# Mutating a nanobody against a LytTR-type domain protein

The target is an HTH LytTR-type domain-containing protein from Bacteroidota.

Target sequence: MQSFFFIHLNKQFIRINLHDIKYVEALAHHVKIYTDHGNFIPHLSLKQLETKLPMDLFARVNRSTLVPLQRIVSFDKDTAFLKDKKFSFTDKYKKEFEEKVTILLHQENNAGKTPE

Starting nanobody binder, numbered sequentially along the chain: QVQLQESGGGLVQAGGSLRLSCAASGSISSFNNVDWDRQAPGKQRELVATILSDGKTFYADSVKGRFTISRDNAKNTVYLQMNSLKPEDTAVYYCNANLISRSFEARQYWGQGTQVTVSS

Folding the sequences together gives this model.
């Protein structure tokens, strides 16, 4: 799986490195891809972009926002927190997000499994 | 190196109008897009409007029908006409421009911002 893709803008193909993506927001029939180095507005939908991304590394947080899992610093019941930005989860996408991540919780007095 | 300078902010009564200008030191027609963002106290920065190199425009739902983004390539200036202003429009407004290069990642340029205050 490639760690980058190209978008077509102004008769050029521009490389986007997956590790540089901060988040993506829908903008009518375009998406705005925010990266560490600048922003891009290709003529793509979020749905089209999702068909090409490794979705085990990204999560939709709501209808208009897609976020790399590695950029989520923390989250609570309804909000994903990034370094300089936060996004509200919708219930559907919160459940999908929770299925993608490992959450380690304290287990208190868990006697061994019963067996058989 | 491109420099952007916003102007046109100020204090205005609700229902009034303002026209913001974003003057560029270089050719504005070379940018892929020019955006207006705003940031109100205690809130995160949000996109208000964008204009693409081909002239297509996009607006946040909260300003659609009231604000118009346009550009004048001869003056290297992008405008934001803000009509029917509401107290909720009070913010610092920033213009930013994105240049796309074949061999480089995008470069983004920001202005320093201009304050818009809408009194009730």
């Amino acid at each position: 799986m490639q760690s980058f893709f190209f978008i077509h803008l102004n008769k050029q193909f521009i490389r986007i490195n997956l590790h540089d993506i901060k988040y993506v927001e829908a903008l009518a029939h375009h998406v705005k891809i925010y990266t560490d180095h600048g922003n891009f507005i290709p003529h793509l939908s979020l749905k089209q972009l999702e068909t090409k991304l490794p979705m085990d590394l990204f999560a939709r947080v709501n209808r208009s926002t897609l976020v790399p899992l590695q950029r989520i610093v923390s989250f609570d019941k309804d909000t994903a927190f990034l370094k300089d930005k936060k996004f509200s989860f919708t219930d559907k996408y919160k459940k999908e997000f929770e299925e993608k991540v490992t959450i380690l919780l304290h287990q208190e007095n868990n006697a061994g499994k019963t067996p058989e | 190196q491109v420099q952007l300078q916003e102007s046109g902010g100020g204090l205005v009564q609700a229902g009034g109008s303002l026209r913001l200008s974003c003057a560029a030191s270089g050719s504005i027609s070379s940018f892929n897009n020019v955006d207006w963002d705003r940031q109100a106290p205690g809130k995160q920065r949000e996109l208000v409007a964008t204009i693409l190199s081909d002239g297509k425009t996009f607006y946040a739902d909260s300003v659609k029908g009231r604000f118009t983004i346009s550009r004048d390539n001869a003056k290297n200036t992008v405008y934001l006409q803000m009509n029917s202003l509401k107290p909720e429009d009070t913010a610092v407004y920033y213009c930013n421009a994105n240049l796309i290069s074949r061999s480089f990642e995008a470069r983004q340029y920001w202005g320093q911002g201009t304050q818009v205050t809408v009194s009730s």

Nothing here is measured in a lab: the structures and the effects of mutations are all computed predictions.

## 1. What does R to K at position 102 do?

The predicted effect is neutral. Neither arginine nor lysine makes a lasting contact with the target from this CDR3 position, so there is probably little to gain or lose. The starting design remains the running best.

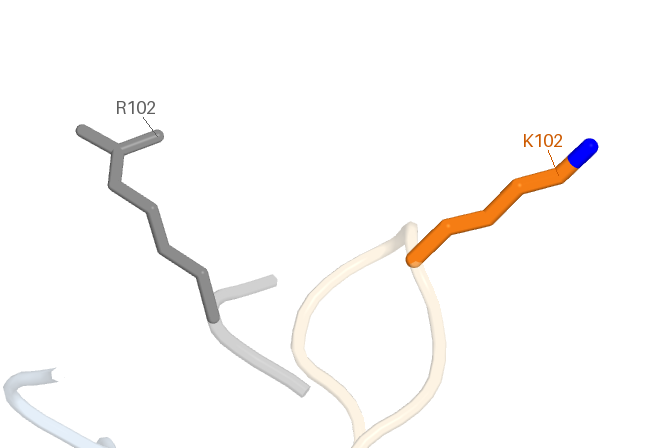
R to K at position 102, with the old binder laid onto the new pose, the old side chain gray and the new one orange; target residues, blue in close-ups, are too distant to be drawn. Here and below, any dashes link polar atoms that lie close in one sampled model; the discussion ignores those that don't recur across predictions.

## 2. How do A to M at position 106 and Q to F at position 108 fare?

The pair ranks far worse and is dropped. In the binder's CDR3, A106 lies against target G38 and F40, and Q108 also rests on G38. With the larger side chains, the binder has no reliable predicted placement. They may be too bulky for such a close approach, though either mutation could be responsible.

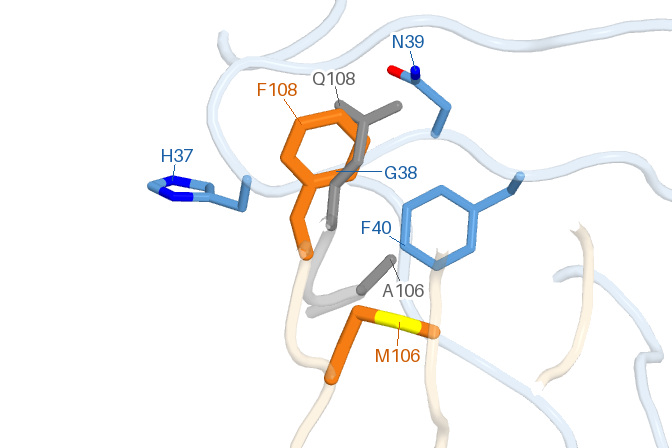
A to M at position 106 and Q to F at position 108, beside target H37, G38, N39 and F40.

## 3. What about R to Y at position 102?

It comes out about level and is not kept. The tyrosine only grazes target Q12, where the arginine has no steady partner. This position seems to contribute little to the interface.

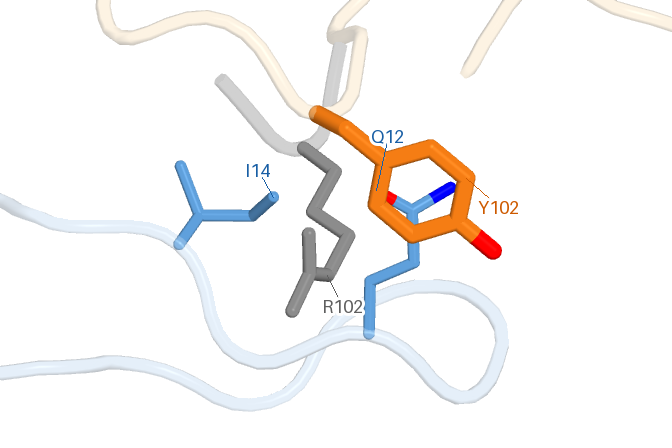
R to Y at position 102, near target Q12 and I14.

## 4. What comes of N to L at position 32 with I to Y at position 100?

The ranking hardly moves, so the starting design stays. In CDR1, binder N32 hydrogen-bonds to target N10, whereas leucine packs against target L9, N10, I14 and F40. In CDR3, binder I100 covers target L9, I14 and F40, but tyrosine keeps only I14. Binder A106 also picks up target H37. The leucine takes over much of the hydrophobic patch that position 100 gives up, so gains and losses may cancel.

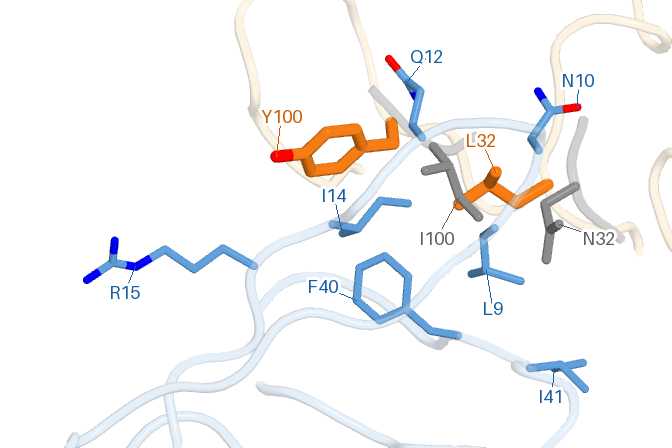
N to L at position 32 and I to Y at position 100, with target residues including L9, N10, I14 and F40.

## 5. What happens with N to Y at position 98 and S to F at position 101?

The predicted effect is strongly negative, and both CDR3 mutations are discarded. Binder N98 sits against target N39 and hydrogen-bonds to its backbone, while binder S101 has no stable contact. The variant cannot be placed with confidence. A ring at position 98 might crowd a snug polar site, but its effect cannot be separated from that of the phenylalanine.

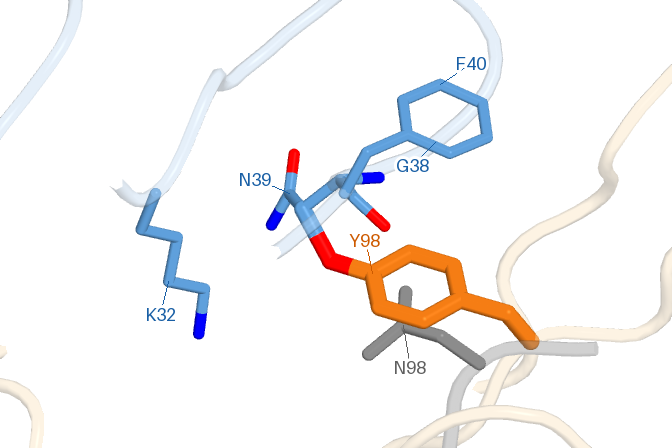
N to Y at position 98, beside target K32, G38, N39 and F40.

## 6. How does N to D at position 98 compare?

Predicted affinity rises, and D98 joins the running best. Aspartate still rests on target N39, but trades the backbone hydrogen bond for a salt bridge with target K32. That lysine already pairs with binder D35 in the starting design. The likely benefit is a second negative charge beside it, with almost no change in side-chain size.

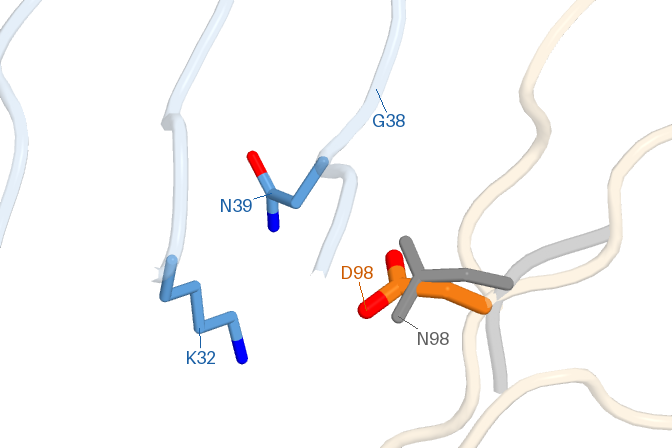
N to D at position 98, with target K32, G38 and N39.

## 7. What does L to V at position 52 do?

The variant comes out far behind in the prediction, so leucine stays. Both side chains touch target I41 from CDR2, but contacts shift elsewhere. Binder D98 loses its salt bridge to target K32, binder L47 leaves target L27, and binder N32 moves its hydrogen bond from target N10 to the backbone of N39. Binder S53 gains a hydrogen bond to target N10, and binder K56 meets target H30. The shorter valine may make the whole binder settle less favorably.

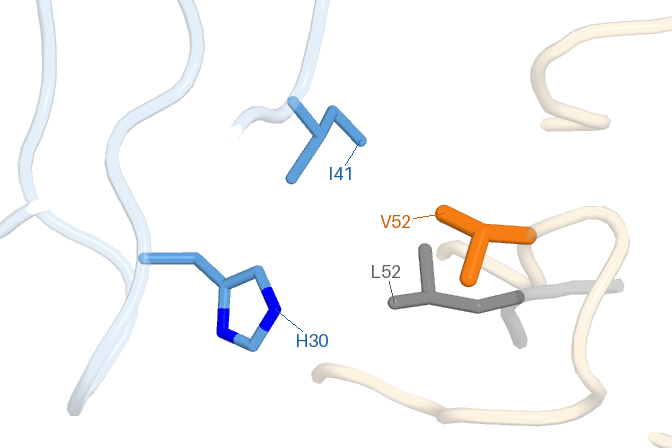
L to V at position 52, next to target H30 and I41.

## 8. How does N to L at position 32 fare alone?

It ranks far worse, and N32 is retained. Leucine cannot make the asparagine's side-chain hydrogen bond to target N10, and no dependable pose emerges. That bond is unlikely to be the whole story, since the same leucine is tolerated in trial 4, alongside binder Y100 and N98. Its effect seems to depend on its neighbors.

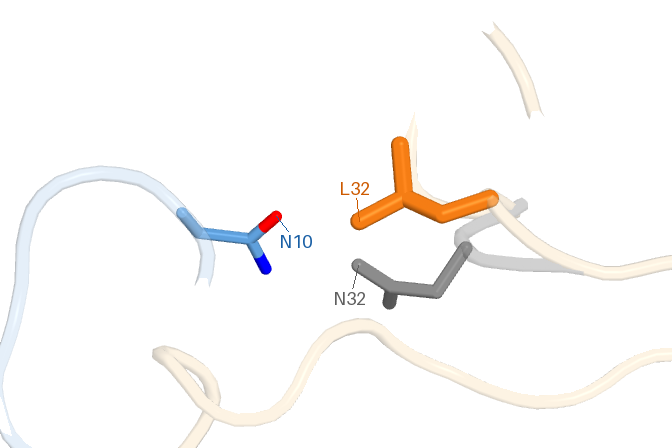
N to L at position 32 near target N10, with the variant laid onto the earlier design's pose.

## 9. What about N to P at position 32 with L to Y at position 52?

Predicted affinity falls sharply, and neither mutation is kept. Binder N32 bonds to target N10 and binder L52 leans on target I41, but the variant's placement is uncertain. Proline restricts the backbone and lacks the side-chain amide, while tyrosine needs more room than leucine. Either change could upset the fit.

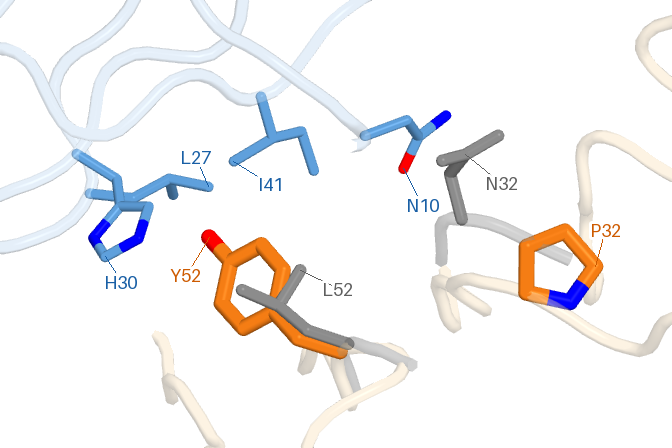
N to P at position 32 and L to Y at position 52, laid onto the earlier design's pose, with target N10, L27, H30 and I41.

## 10. What happens with I to F at position 100?

The design ranks far worse, leaving the running best unchanged. Isoleucine reaches target L9, I14 and F40, and phenylalanine keeps only the last two. The salt bridge from binder D98 to target K32 also disappears, as does the contact of binder A106 with target G38. In this setting, the ring seems to fit at the expense of other CDR3 contacts.

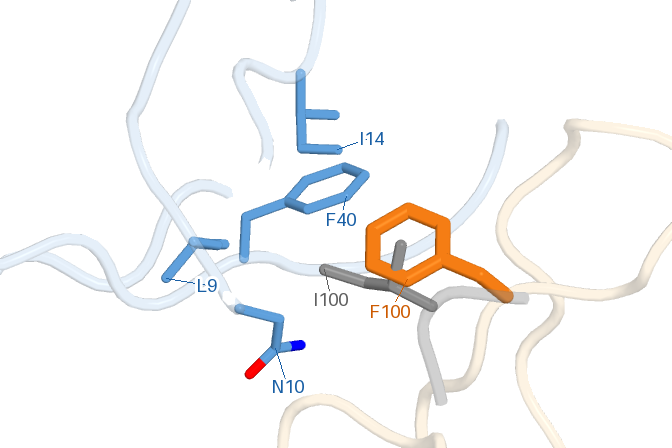
I to F at position 100, among target L9, N10, I14 and F40.

## 11. What comes of D to Q at position 35 and D to T at position 98?

The predicted effect is large and negative, so both aspartates stay. Binder D35 in CDR1 and D98 in CDR3 each form a salt bridge with target K32. Their replacements are neutral, and the prediction finds no convincing arrangement for the complex. Leaving the lysine without its charged partners is a plausible cause, although each mutation's share is unknown.

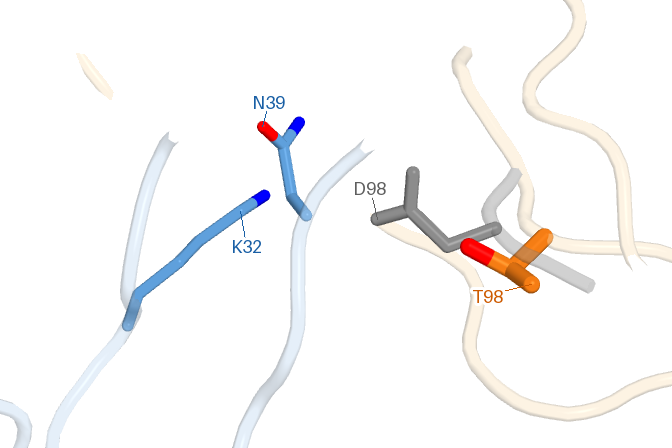
D to T at position 98, laid onto the earlier design's pose, with target K32 and N39.

## 12. How does N to V at position 33 compare?

It falls far behind in the prediction and is set aside. Binder N33 lies against target I41 from CDR1. Valine might seem a natural partner for isoleucine, yet the variant has no trustworthy pose. The contacts do not explain this, though asparagine may help shape the loop.

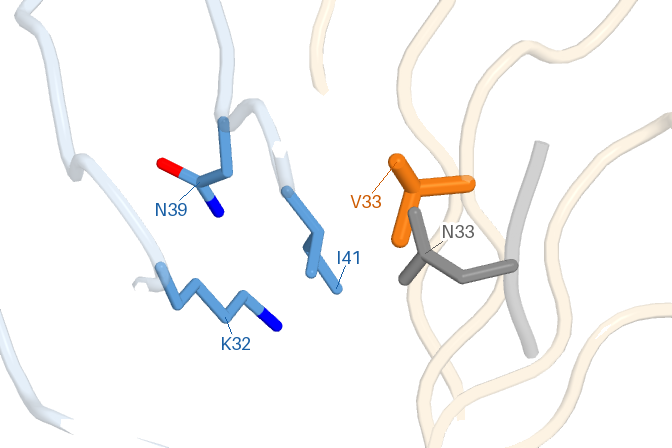
N to V at position 33, near target K32, N39 and I41.

## 13. What do S to R at position 53 and F to L at position 58 do?

Together they rank better, and both CDR2 mutations enter the running best. Binder S53 has no steady contact going into this trial, whereas the longer arginine lies against target N10. At position 58, leucine keeps the phenylalanine's contacts with target L27 and H30 but lets go of A28. Binder T50 now also reaches target I41. CDR2 may sit more comfortably this way, but neither mutation can be credited alone.

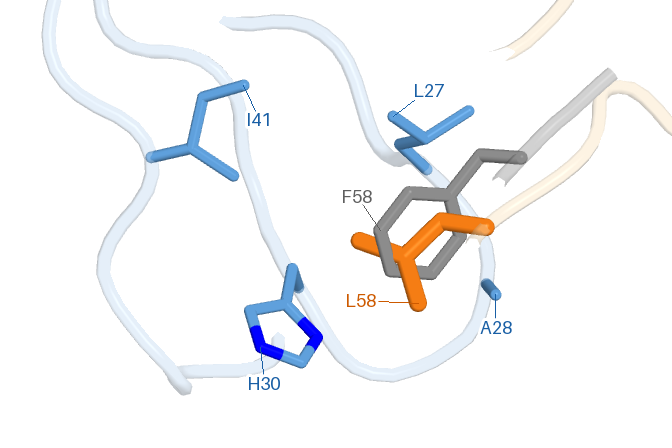
F to L at position 58, with target L27, A28, H30 and I41.

## 14. How do L to Q at position 58 and I to R at position 100 fare?

Predicted affinity drops steeply, and the pair is rejected. Binder L58 rests on target L27 and H30, and binder I100 on target L9, I14 and F40. After the mutations, the binder's position is no longer well defined. A polar amide and a charged side chain probably suit these largely hydrophobic surfaces poorly, though one may do most of the harm.

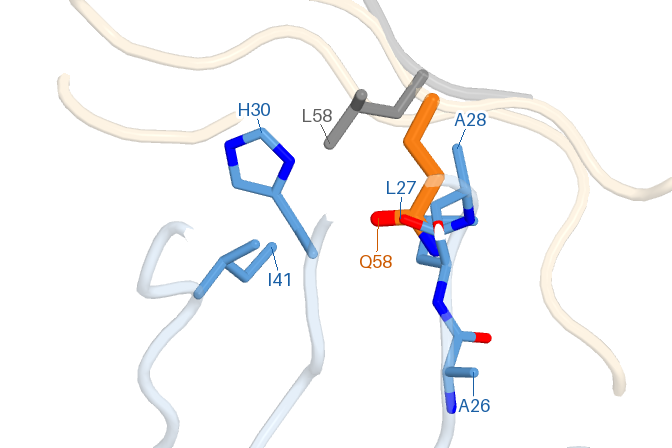
L to Q at position 58, laid onto the earlier design's pose, with target A26, L27, A28, H30 and I41.

## 15. What about I to F at position 100 with E to G at position 105?

This pair comes out far ahead in the prediction and joins the running best. Phenylalanine keeps the isoleucine's contacts with target I14 and F40 and exchanges L9 for Q12, while binder N32 takes up target L9. At position 105, also in CDR3, neither residue has a steady contact, although in the starting design the glutamate hydrogen-bonds to target N17 and H37 and sits near the like-charged D20.

The same phenylalanine ranks far worse in trial 10. Glycine may give the loop enough freedom to seat the ring, but the binder has also acquired R53 and L58 since then, so the cause is not isolated.

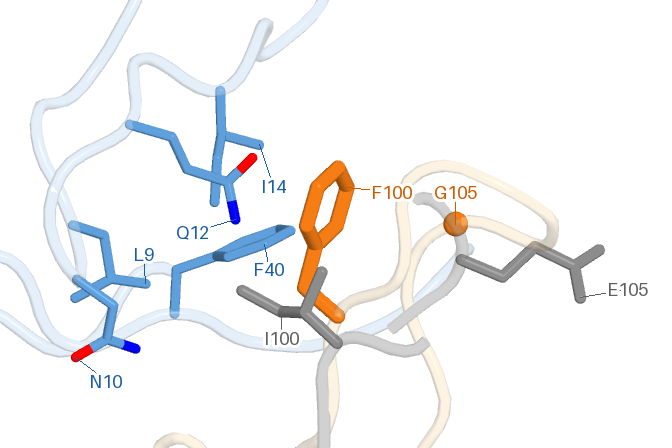
I to F at position 100 and E to G at position 105, with target L9, N10, Q12, I14 and F40.

## 16. What happens with R to P at position 53 and D to N at position 98?

The predicted effect is negative, so R53 and D98 stay. Proline still touches target N10, while asparagine swaps the salt bridge with target K32 for a hydrogen bond to the backbone of target N39. Binder N32 loses target L9 and N10, and binder F100 loses target F40, although binder A106 gains target H37. The result agrees with the preference for aspartate in trial 6, but proline may contribute too.

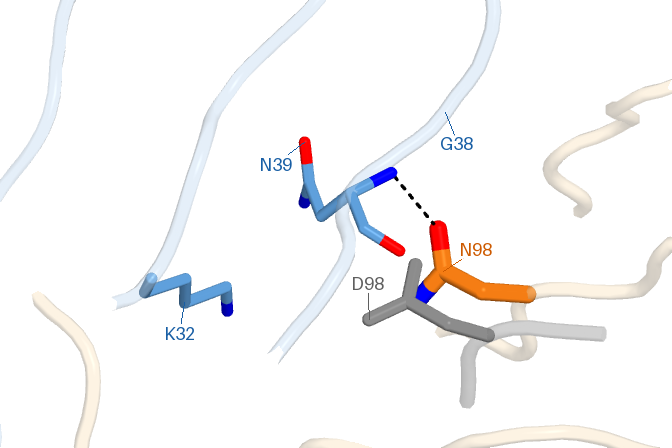
D to N at position 98, beside target K32, G38 and N39.

## 17. What does N to G at position 96 do?

Predicted affinity is essentially unchanged, and the mutation is not carried forward. Binder N96 in CDR3 only brushes target K32, and glycine makes no lasting contact, so little seems to be lost.

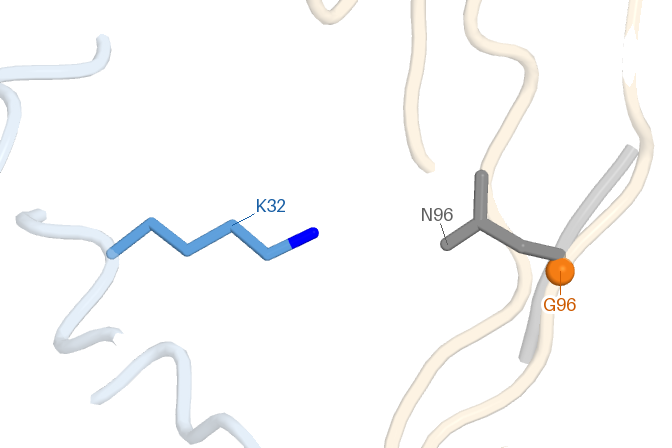
N to G at position 96, near target K32.

## What does this target want from a binder?

The best design overall comes from trial 15 and ranks far better than the start, with a confidently predicted interface. It carries S to R at position 53, F to L at position 58, N to D at position 98, I to F at position 100 and E to G at position 105.

Final sequence: QVQLQESGGGLVQAGGSLRLSCAASGSISSFNNVDWDRQAPGKQRELVATILRDGKTLYADSVKGRFTISRDNAKNTVYLQMNSLKPEDTAVYYCNADLFSRSFGARQYWGQGTQVTVSS

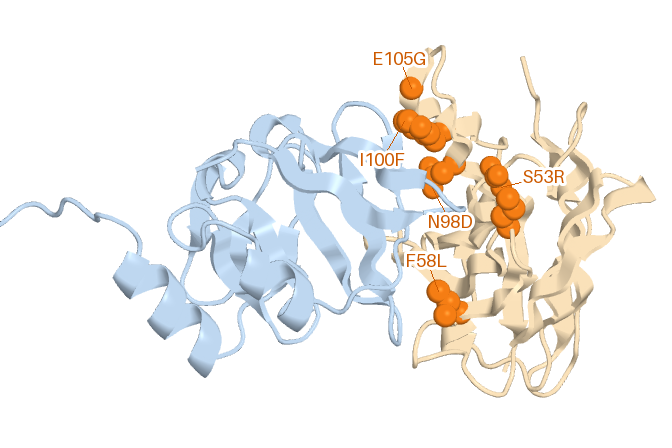
The whole final complex, with the target pale blue, the binder pale orange and the side chains that differ from the start as orange spheres.

The predictions favor negative charge around target K32, supplied by aspartates at binder positions 35 and 98. Aspartate at 98 is the only gain traced to a single mutation.

They also favor hydrophobic cover on two target patches. On the one formed by L9, I14 and F40, binder F100 shares the work with N32, which also hydrogen-bonds to target N10, and with the small A106. That phenylalanine is favored only in the company of binder G105, R53 and L58. The other patch, target L27, H30 and I41, takes leucines at binder positions 47, 52 and 58, supported by N33, T50 and K56. Beyond these, binder R53 rests on target N10, and the binder's framework residues Q44 and R45, never varied here, hydrogen-bond to target K86 and K85 respectively.

The predictions argue against removing the acidic pair, placing valine at binder position 33 or 52, or introducing leucine at 32 alone. Bulky residues at 106 and 108, aromatic rings at 98 and 101, and polar or charged residues at 58 and 100 are each disfavored as pairs, while the changes tried at 96 and 102 matter little. Positions 32 and 100 are best judged together with their surroundings, because the same side chain can rank very differently as the rest of the binder changes.